Tuning a nanobody against a Pseudomonas DUF2513 protein

The starting design is a 112-residue nanobody that sits across helices and loops of its target, a DUF2513 domain-containing protein from Pseudomonas. Every structure and binding outcome here comes from prediction, not measurement.

Target sequence: MEIDWQLSRTILSALNELVPATRRDIDSGGLHNELKARGVKLGLTAHYLLTVDYLVKEGYINSAGAVGEEDGFPHPHHLMSGLTQTGKDKLKSLHN

Starting nanobody: EVQLVESGGGLVQAGGSLRLSCVASGIDVEDAALAWYRQPPGNERDWVATIIDESTYYADSVKGRFTVSRDNAKNTLYLQMNSLEPEDTATYYCWDQLNRIWGQGTLVTVSS

In silico complex, binder last:
């Protein structure tokens, strides 16, 4: 699967800012709402959710686990506590 | 504030049909990740159907009988239920995945 690295950079950058600034975990939906409020064009909601799930599964994002009623959703919803060190390093590599 | 309000439940004989509605406020259903769940009496909530973007998904027990859809102009999610069986008796809830909000539920009773 070809990952959307532009969207991924946007997700990682926003998460790395928001969790430390608020001292609160943020879920996939909360981050979606924040990015929309910033005027970010997120495209298809399924693509956004799959991108977050990929970043969690590849070890870029710390997940406190899947949350909500996910058994009926093909795209997991994560509660996120920030970036891993690998995620921070990846974000740096995407900054150009 | 996000709110979801279900309606359309009632008593129906086996083999009958009902259409449930879930009116949303505080979100646009067009951009939402929405689902129907049901809770049979004395049991846990079970997933029924999901709509996200233009894709729909169904639990095996309802495939071919139930259809989830939405009307963006009315900001409403629908569940068309056909060929109803007594096992479909439950309180039906709509669910907004992105905001993690439940509706209040609407009761469907299918008599034999």
């Amino acid at each position: 699967m070809e990952i959307d690295w532009q969207l991924s950079r946007t997700i990682l950058s926003a998460l790395n800012e928001l969790v430390p600034a608020t001292r609160r975990d943020i879920d996939s939906g909360g981050l979606h709402n924040e990015l929309k409020a910033r005027g970010v064009k997120l495209g298809l909601t399924a693509h956004y959710l799959l991108t977050v799930d990929y970043l969690v599964k590849e070890g870029y994002i710390n997940s406190a686990g899947a949350v909500g009623e996910e058994d009926g959703f093909p795209h997991p919803h994560h509660l996120m506590s920030g970036l891993t060190q690998t995620g921070k390093d990846k974000l740096k590599s995407l900054h150009n | 504030e996000v709110q979801l309000v279900e309606s359309g439940g009632g008593l129906v004989q086996a083999g009958g049909s009902l259409r449930l509605s879930c009116v949303a406020s505080g979100i646009d259903v067009e951009d939402a990740a929405l689902a129907w769940y049901r809770q049979p009496p004395g049991n846990e909530r079970d997933w029924v159907a999901t709509i996200i973007d233009e894709s729909t998904y169904y639990a095996d027990s309802v495939k071919g009988r139930f259809t989830v859809s939405r009307d963006n102009a009315k900001n409403t999610l629908y569940l068309q239920m056909n060929s109803l069986e007594p096992e479909d008796t439950a309180t039906y809830y709509c669910w907004d995945q992105l905001n993690r909000i439940w509706g209040q539920g609407t009761l469907v009773t299918v008599s034999s």

Residues are numbered sequentially along each chain, not by an antibody scheme. Nanobody residues A33, A35, T50, W95 and Q97 gather around F73 in a target loop. In CDR2, I52 and D53 meet target T45 and A46 at the start of a helix. In CDR3, L98 and N99 lie against the target helix bearing G29, H32 and N33. Salt bridges join nanobody D31 to target K36, and nanobody R100 to target D27. Each round mutates the template, the best nanobody so far.

Round 1. Q: L98 in CDR3 rests against target G29 and H32. What does L98F do? A: It is predicted to improve binding, and becomes the template. The ring keeps both contacts and also reaches target T45, L49 and H77. It probably fills a recess between the helices that leucine left partly empty.

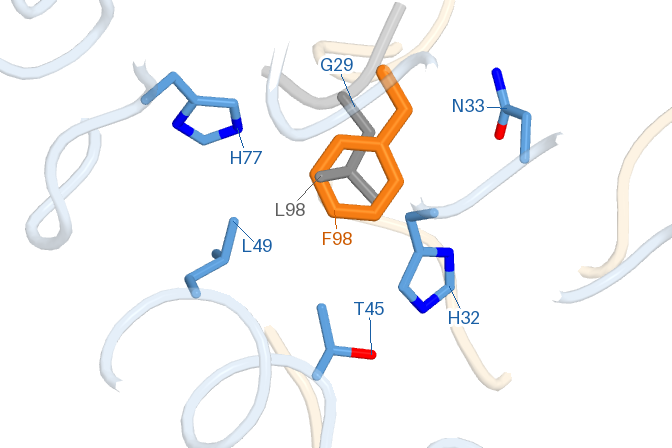
L98F near target G29, H32, T45, L49 and H77, with the old side chain gray, the new one orange and target residues blue. The close-ups each come from a single predicted structure, whose polar contacts are dashed; the discussion ignores those that don't recur across predictions.

Round 2. Q: F98 now touches target G29, H32, T45, L49 and H77. How does F98W fare? A: The mutation is predicted to impair binding severely, so F98 stays. The nanobody has no reliable placement, leaving no contacts to interpret. The double ring may be too bulky for the recess.

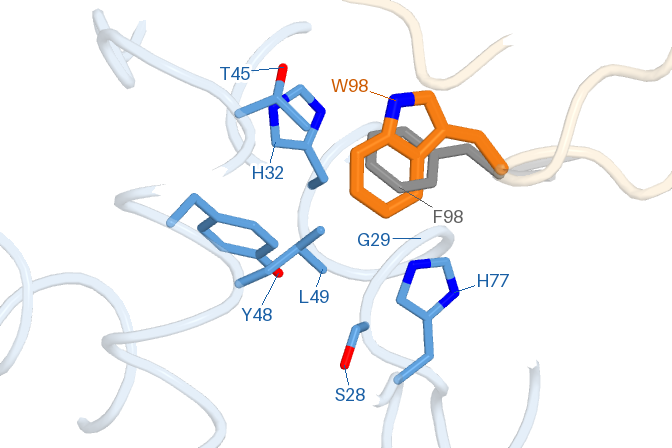
F98W with target G29, H32, T45, Y48, L49 and H77.

Round 3. Q: Next door in CDR3, Q97 lies against target F73 and H77. What follows from Q97Y? A: Binding is predicted to improve, and Y97 joins the template. Tyrosine gives up H77 but packs against target E70 and F73 and hydrogen-bonds to the D71 backbone. Nanobody F98 now touches F73, while A35 and T50 lose it. A ring tipped with a hydroxyl seems suited to a loop offering both an aromatic face and free backbone groups.

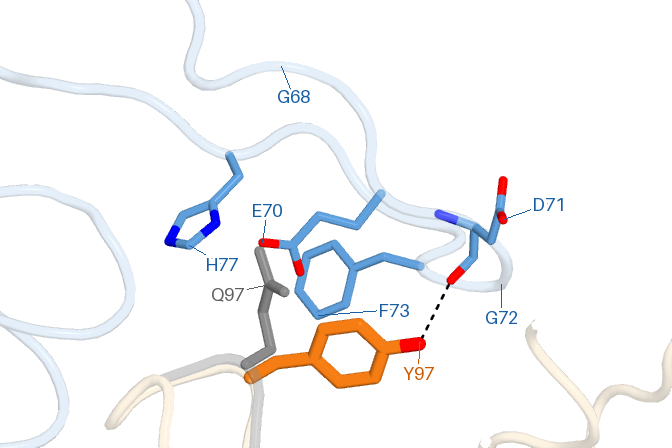
Q97Y with target E70, D71, F73 and H77.

Round 4. Q: Y97 contacts target E70 and F73 and bonds to the D71 backbone. What happens with Y97L? A: Leucine is predicted to impair binding sharply, and is dropped. It touches target F73 and H77 but cannot make the hydrogen bond. Nanobody T50 also loses its bond to the target G72 backbone, and D28 its salt bridge with target K36. Nonpolar contact alone apparently cannot hold this loop.

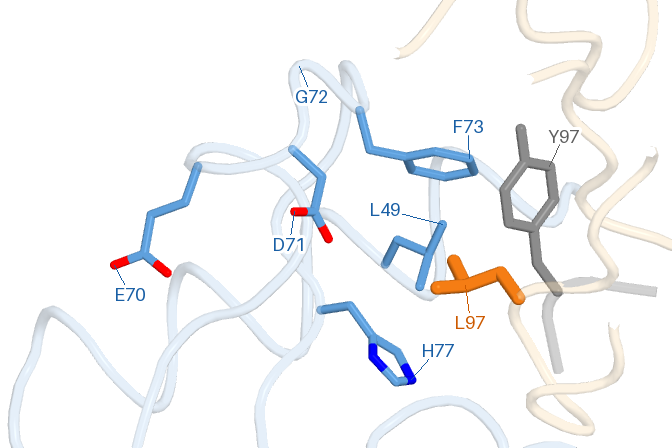
Y97L with target E70, D71, F73 and H77.

Round 5. Q: In CDR1, D31 forms a salt bridge with target K36, and its backbone bonds to target T45. What is the effect of D31T? A: Threonine is predicted to improve binding and is carried forward. It keeps the backbone bond and trades the salt bridge for a hydrogen bond to K36. Since nanobody D28 already pairs with that lysine, a second negative charge may add little, while a neutral hydroxyl costs less to draw out of water.

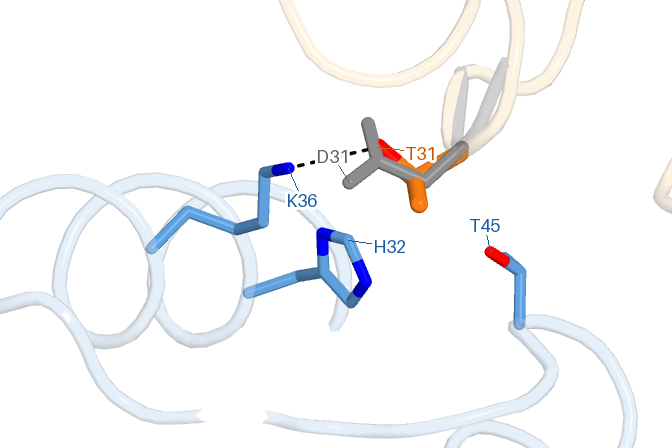
D31T with target H32, K36 and T45.

Round 6. Q: I52 in CDR2 sits against target T45, F73 and P74. How does I52L compare? A: This swap is predicted to impair binding, so I52 remains. Leucine touches target T45 and A46 but neither F73 nor P74. The two side chains are the same size, which suggests that isoleucine's branch near the backbone helps it span helix and loop.

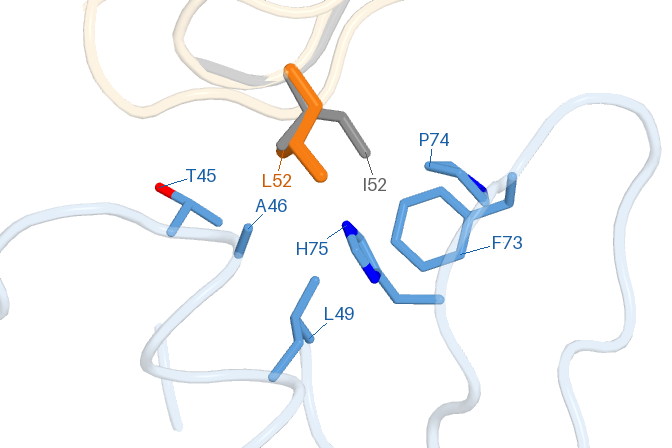
I52L with target T45, A46, F73 and P74.

Round 7. Q: T31 hydrogen-bonds to target K36 and, through its backbone, to target T45. What comes of T31V? A: The template stands, as valine is predicted to impair binding. It keeps the backbone bond and touches target H32 and K36, but the hydrogen bond to the lysine is gone. Valine has nearly threonine's shape, so the missing hydroxyl is the likely cause.

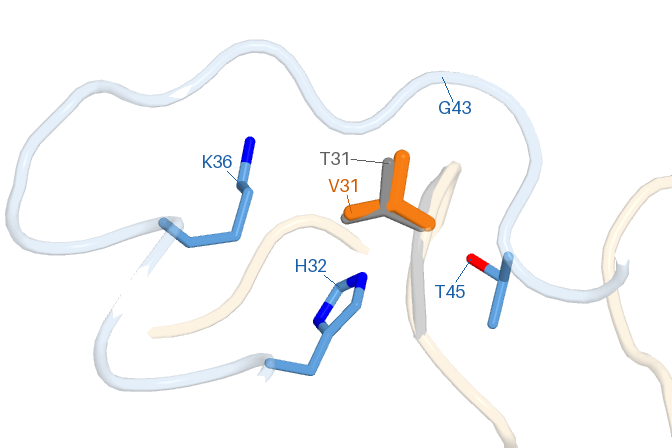
T31V with target H32, K36 and T45.

Round 8. Q: D53 in CDR2 packs against target L44 and T45 and bonds to the backbone of T45 and A46. What does D53E bring? A: It is predicted to impair binding drastically and is set aside. No trustworthy pose emerges. Aspartate probably caps the exposed backbone NH groups at the start of the target helix, and one extra carbon could push the carboxylate out of position.

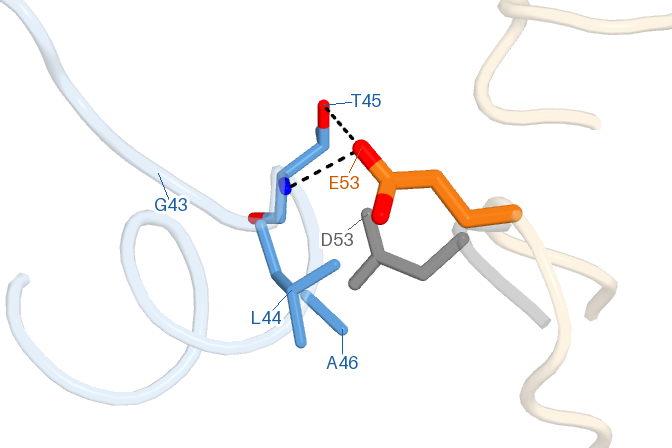
D53E with target L44, T45 and A46.

Round 9. Q: Back in CDR1, T31 has its hydrogen bonds to target K36 and T45. What about T31Y? A: Binding is predicted to be impaired, and T31 is kept. Tyrosine retains the backbone bond and leans on K36 without hydrogen-bonding to it. Its hydroxyl presumably sits too far out to replace threonine's.

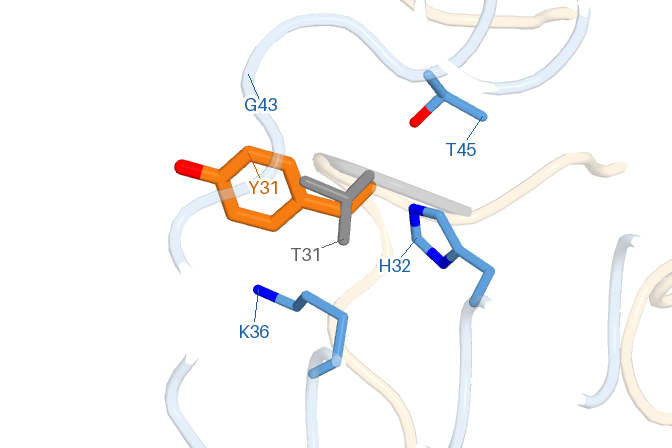
T31Y with target H32, K36 and T45.

Round 10. Q: A33 in CDR1 only grazes target F73. How does A33D turn out? A: Aspartate is predicted to impair binding heavily, and is not adopted. The complex cannot be modelled with confidence. One plausible reason is that a charge beside the F73 ring would lose its water without finding a partner.

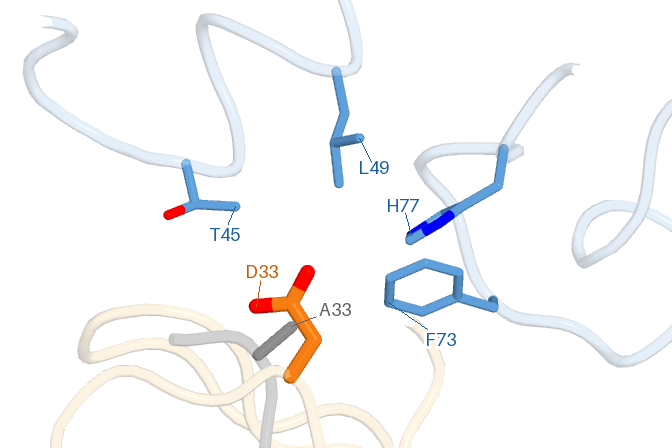
A33D with target T45, L49, F73 and H77.

Round 11. Q: Y97 meets target E70, F73 and the D71 backbone. Where does Y97I lead? A: The change is predicted to impair binding greatly, leaving Y97 in place. Isoleucine touches target D71 and F73 without a hydrogen bond. Framework residues Y37 and W47 gain bonds to the same loop, but nanobody D28, T31 and T50 lose their links to target K36, T45 and G72, respectively. The interface seems to shift around the shorter side chain.

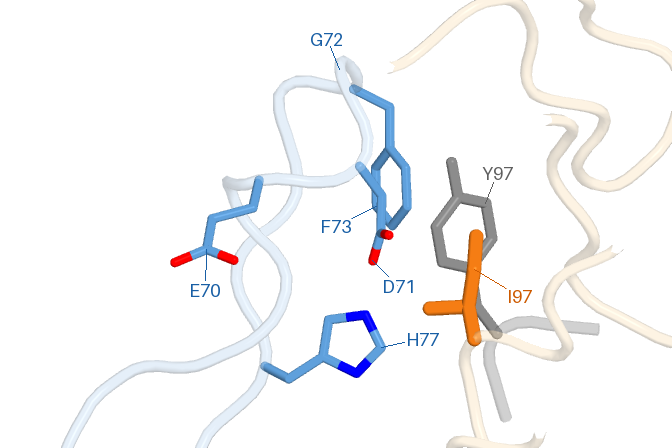
Y97I with target E70, D71, G72 and F73.

Round 12. Q: Y97 again starts against target E70 and F73, bonded to the D71 backbone. What results from Y97W? A: Tryptophan is predicted to impair binding and is discarded. It packs against target D71 and F73 but lacks the hydrogen bond. Nanobody F98 loses target F73, and R100 loses a salt bridge it has by now formed with target E70. An aromatic ring alone appears insufficient.

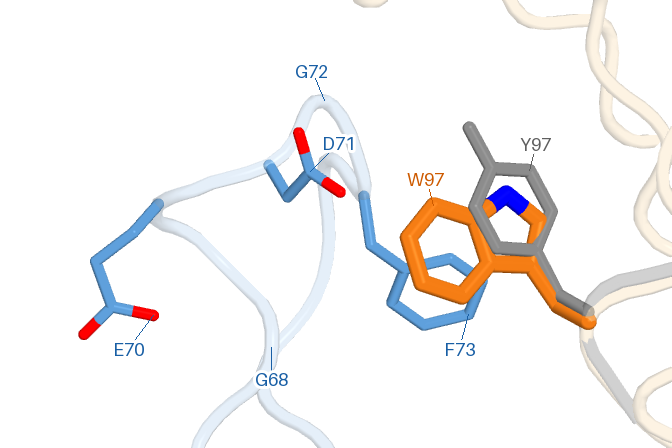
Y97W with target E70, D71 and F73.

Round 13. Q: With Y97 still on target E70, D71 and F73, what does Y97Q do? A: Returning to glutamine is predicted to impair binding, so tyrosine stays. Q97 goes back to target F73 and H77, with no bond to D71. Nanobody A33, A35 and T50 regain F73, while F98 loses it and R100 loses target E70. This agrees with round 3: glutamine is polar, but probably lacks tyrosine's reach and flat face.

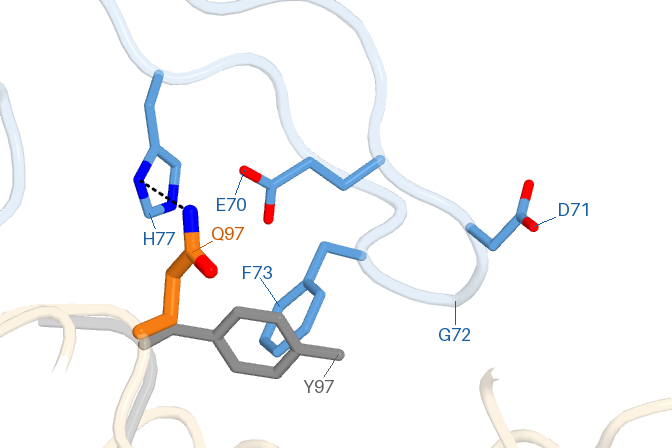
Y97Q with target E70, D71, F73 and H77.

Round 14. Q: D53 touches target L44 and T45 and bonds to the backbone of T45 and A46. How does D53N fare? A: It is predicted to impair binding, and D53 is retained. Asparagine makes all the same contacts, so these do not explain the result. A negative charge may simply suit the partly positive start of a helix better than a neutral amide does.

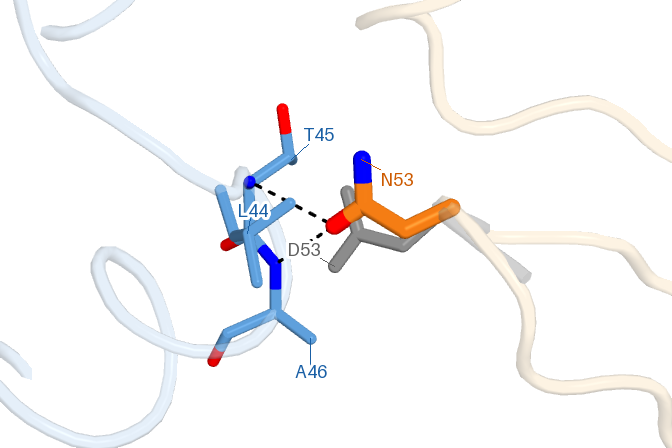
D53N with target L44, T45 and A46.

Round 15. Q: D28 in CDR1 forms a salt bridge with target K36. What is the effect of D28S? A: Serine is predicted to impair binding, and the template is unchanged. It makes no lasting contact with the target. With threonine at position 31, the mutation likely removes the lysine's only charged partner on the nanobody.

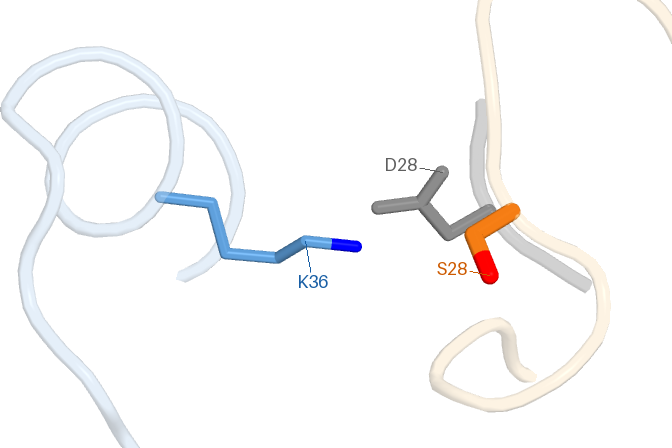
D28S with target K36.

Round 16. Q: F98 packs against target G29, H32, T45, L49 and F73, and its backbone bonds to target N33. What happens with F98H? A: Binding is predicted to stay about the same, and F98 is kept. The nanobody adopts a different pose, however, with H98 against target L79. The tie therefore gives no evidence that histidine can fill phenylalanine's recess.

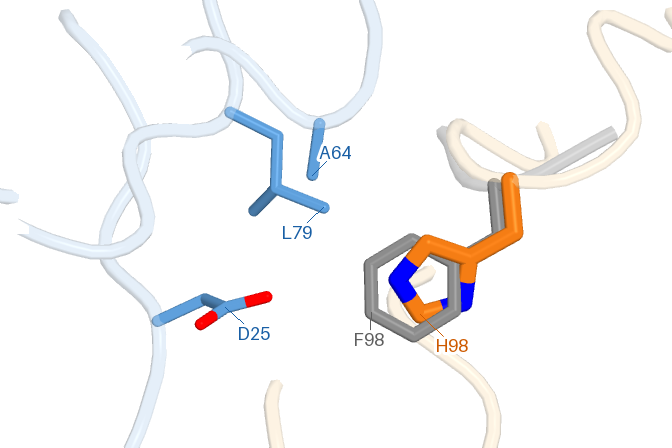
F98H with target D25, A64 and L79, the old binder laid onto the new pose.

Round 17. Q: Y97 holds target E70, F73 and the D71 backbone. What does Y97L do now that the template carries T31? A: Once more it is predicted to impair binding sharply, and is dropped. Leucine again settles on target F73 and H77. Nanobody Y37 and T50 lose their bonds to the backbone of target D71 and G72, suggesting that tyrosine helps seat the loop for other residues too.

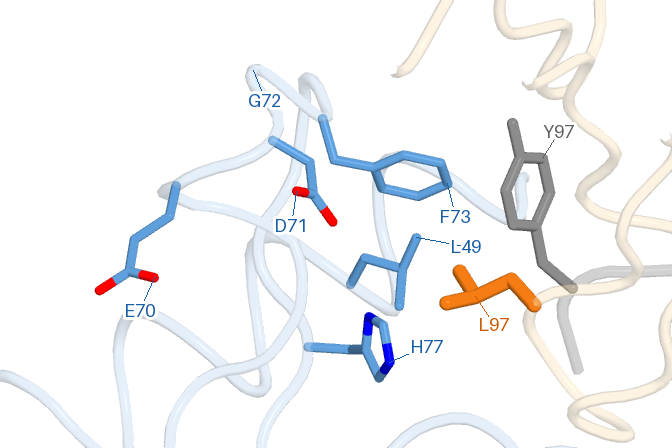
Y97L with target D71, G72, F73 and H77.

Round 18. Q: F98 lies among target G29, H32, T45, L49 and F73, with a backbone bond to target N33. How does F98W fare alongside T31 and Y97? A: As before, it is predicted to impair binding severely, so F98 remains. This time there is a pose, in which tryptophan touches all those residues and hydrogen-bonds to H32. Yet nanobody D28 loses target K36, and T31 its backbone bond to target T45. The larger ring may win local contacts by displacing CDR1.

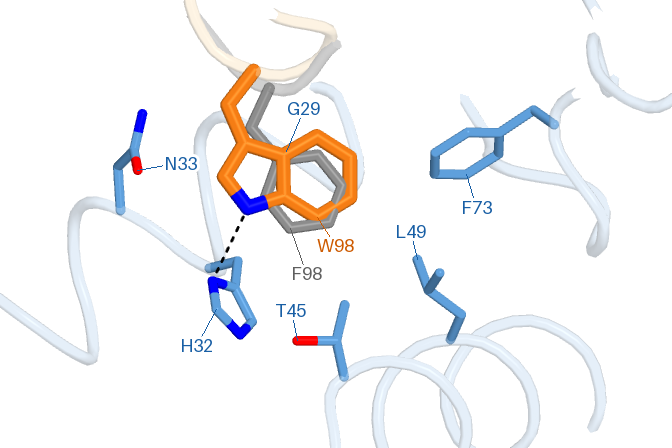
F98W with target G29, H32, N33, T45, L49 and F73.

Round 19. Q: F98 spans target G29, H32, T45, L49 and F73 and bonds to target N33. What follows from F98I? A: Isoleucine is predicted to impair binding greatly and is not kept. It retains the first four contacts but loses F73 and the N33 bond. Nanobody D28 and T50 also lose their links to target K36 and G72. Like the original leucine, it probably fills the recess less well than a flat ring.

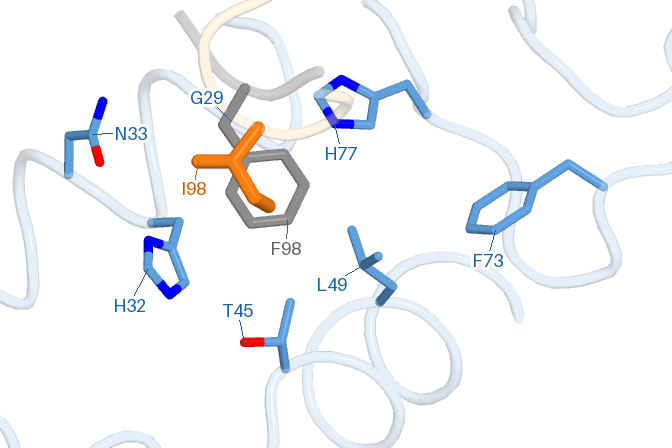
F98I with target G29, H32, T45, L49 and F73.

The best design overall is D31T/Q97Y/L98F. It is predicted to bind far better than the starting nanobody, and its modelled interface is moderately confident.

Final nanobody: EVQLVESGGGLVQAGGSLRLSCVASGIDVETAALAWYRQPPGNERDWVATIIDESTYYADSVKGRFTVSRDNAKNTLYLQMNSLEPEDTATYYCWDYFNRIWGQGTLVTVSS

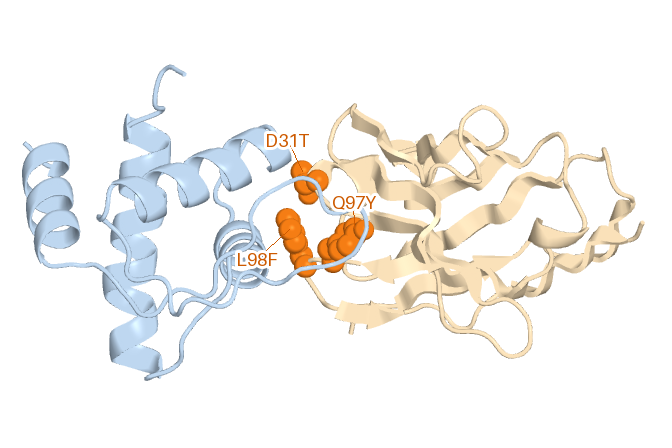
The whole final complex, with the target pale blue, the binder pale orange and the side chains that differ from the start as orange spheres.

The predictions favor a binder that grips both the target's helices and its E70 to P74 loop. In CDR3, they favor phenylalanine at 98 for the recess lined by target G29, H32, T45 and L49, and tyrosine at 97 to lie against target F73 while bonding to the D71 backbone. Framework Y37 and W47, along with T50, Y57 and R100, support that hold on the loop. In CDR2, they favor isoleucine at 52 to bridge helix and loop, and a short, charged aspartate at 53 for the backbone of target T45 and A46. In CDR1, target K36 is best served by aspartate at 28 and a small hydroxyl side chain at 31.

The predictions disfavor aliphatic side chains or tryptophan at 97 and 98, aspartate at 33, and losing the polar links to target K36. Even near matches, such as leucine at 52 or glutamate or asparagine at 53, are predicted to impair binding.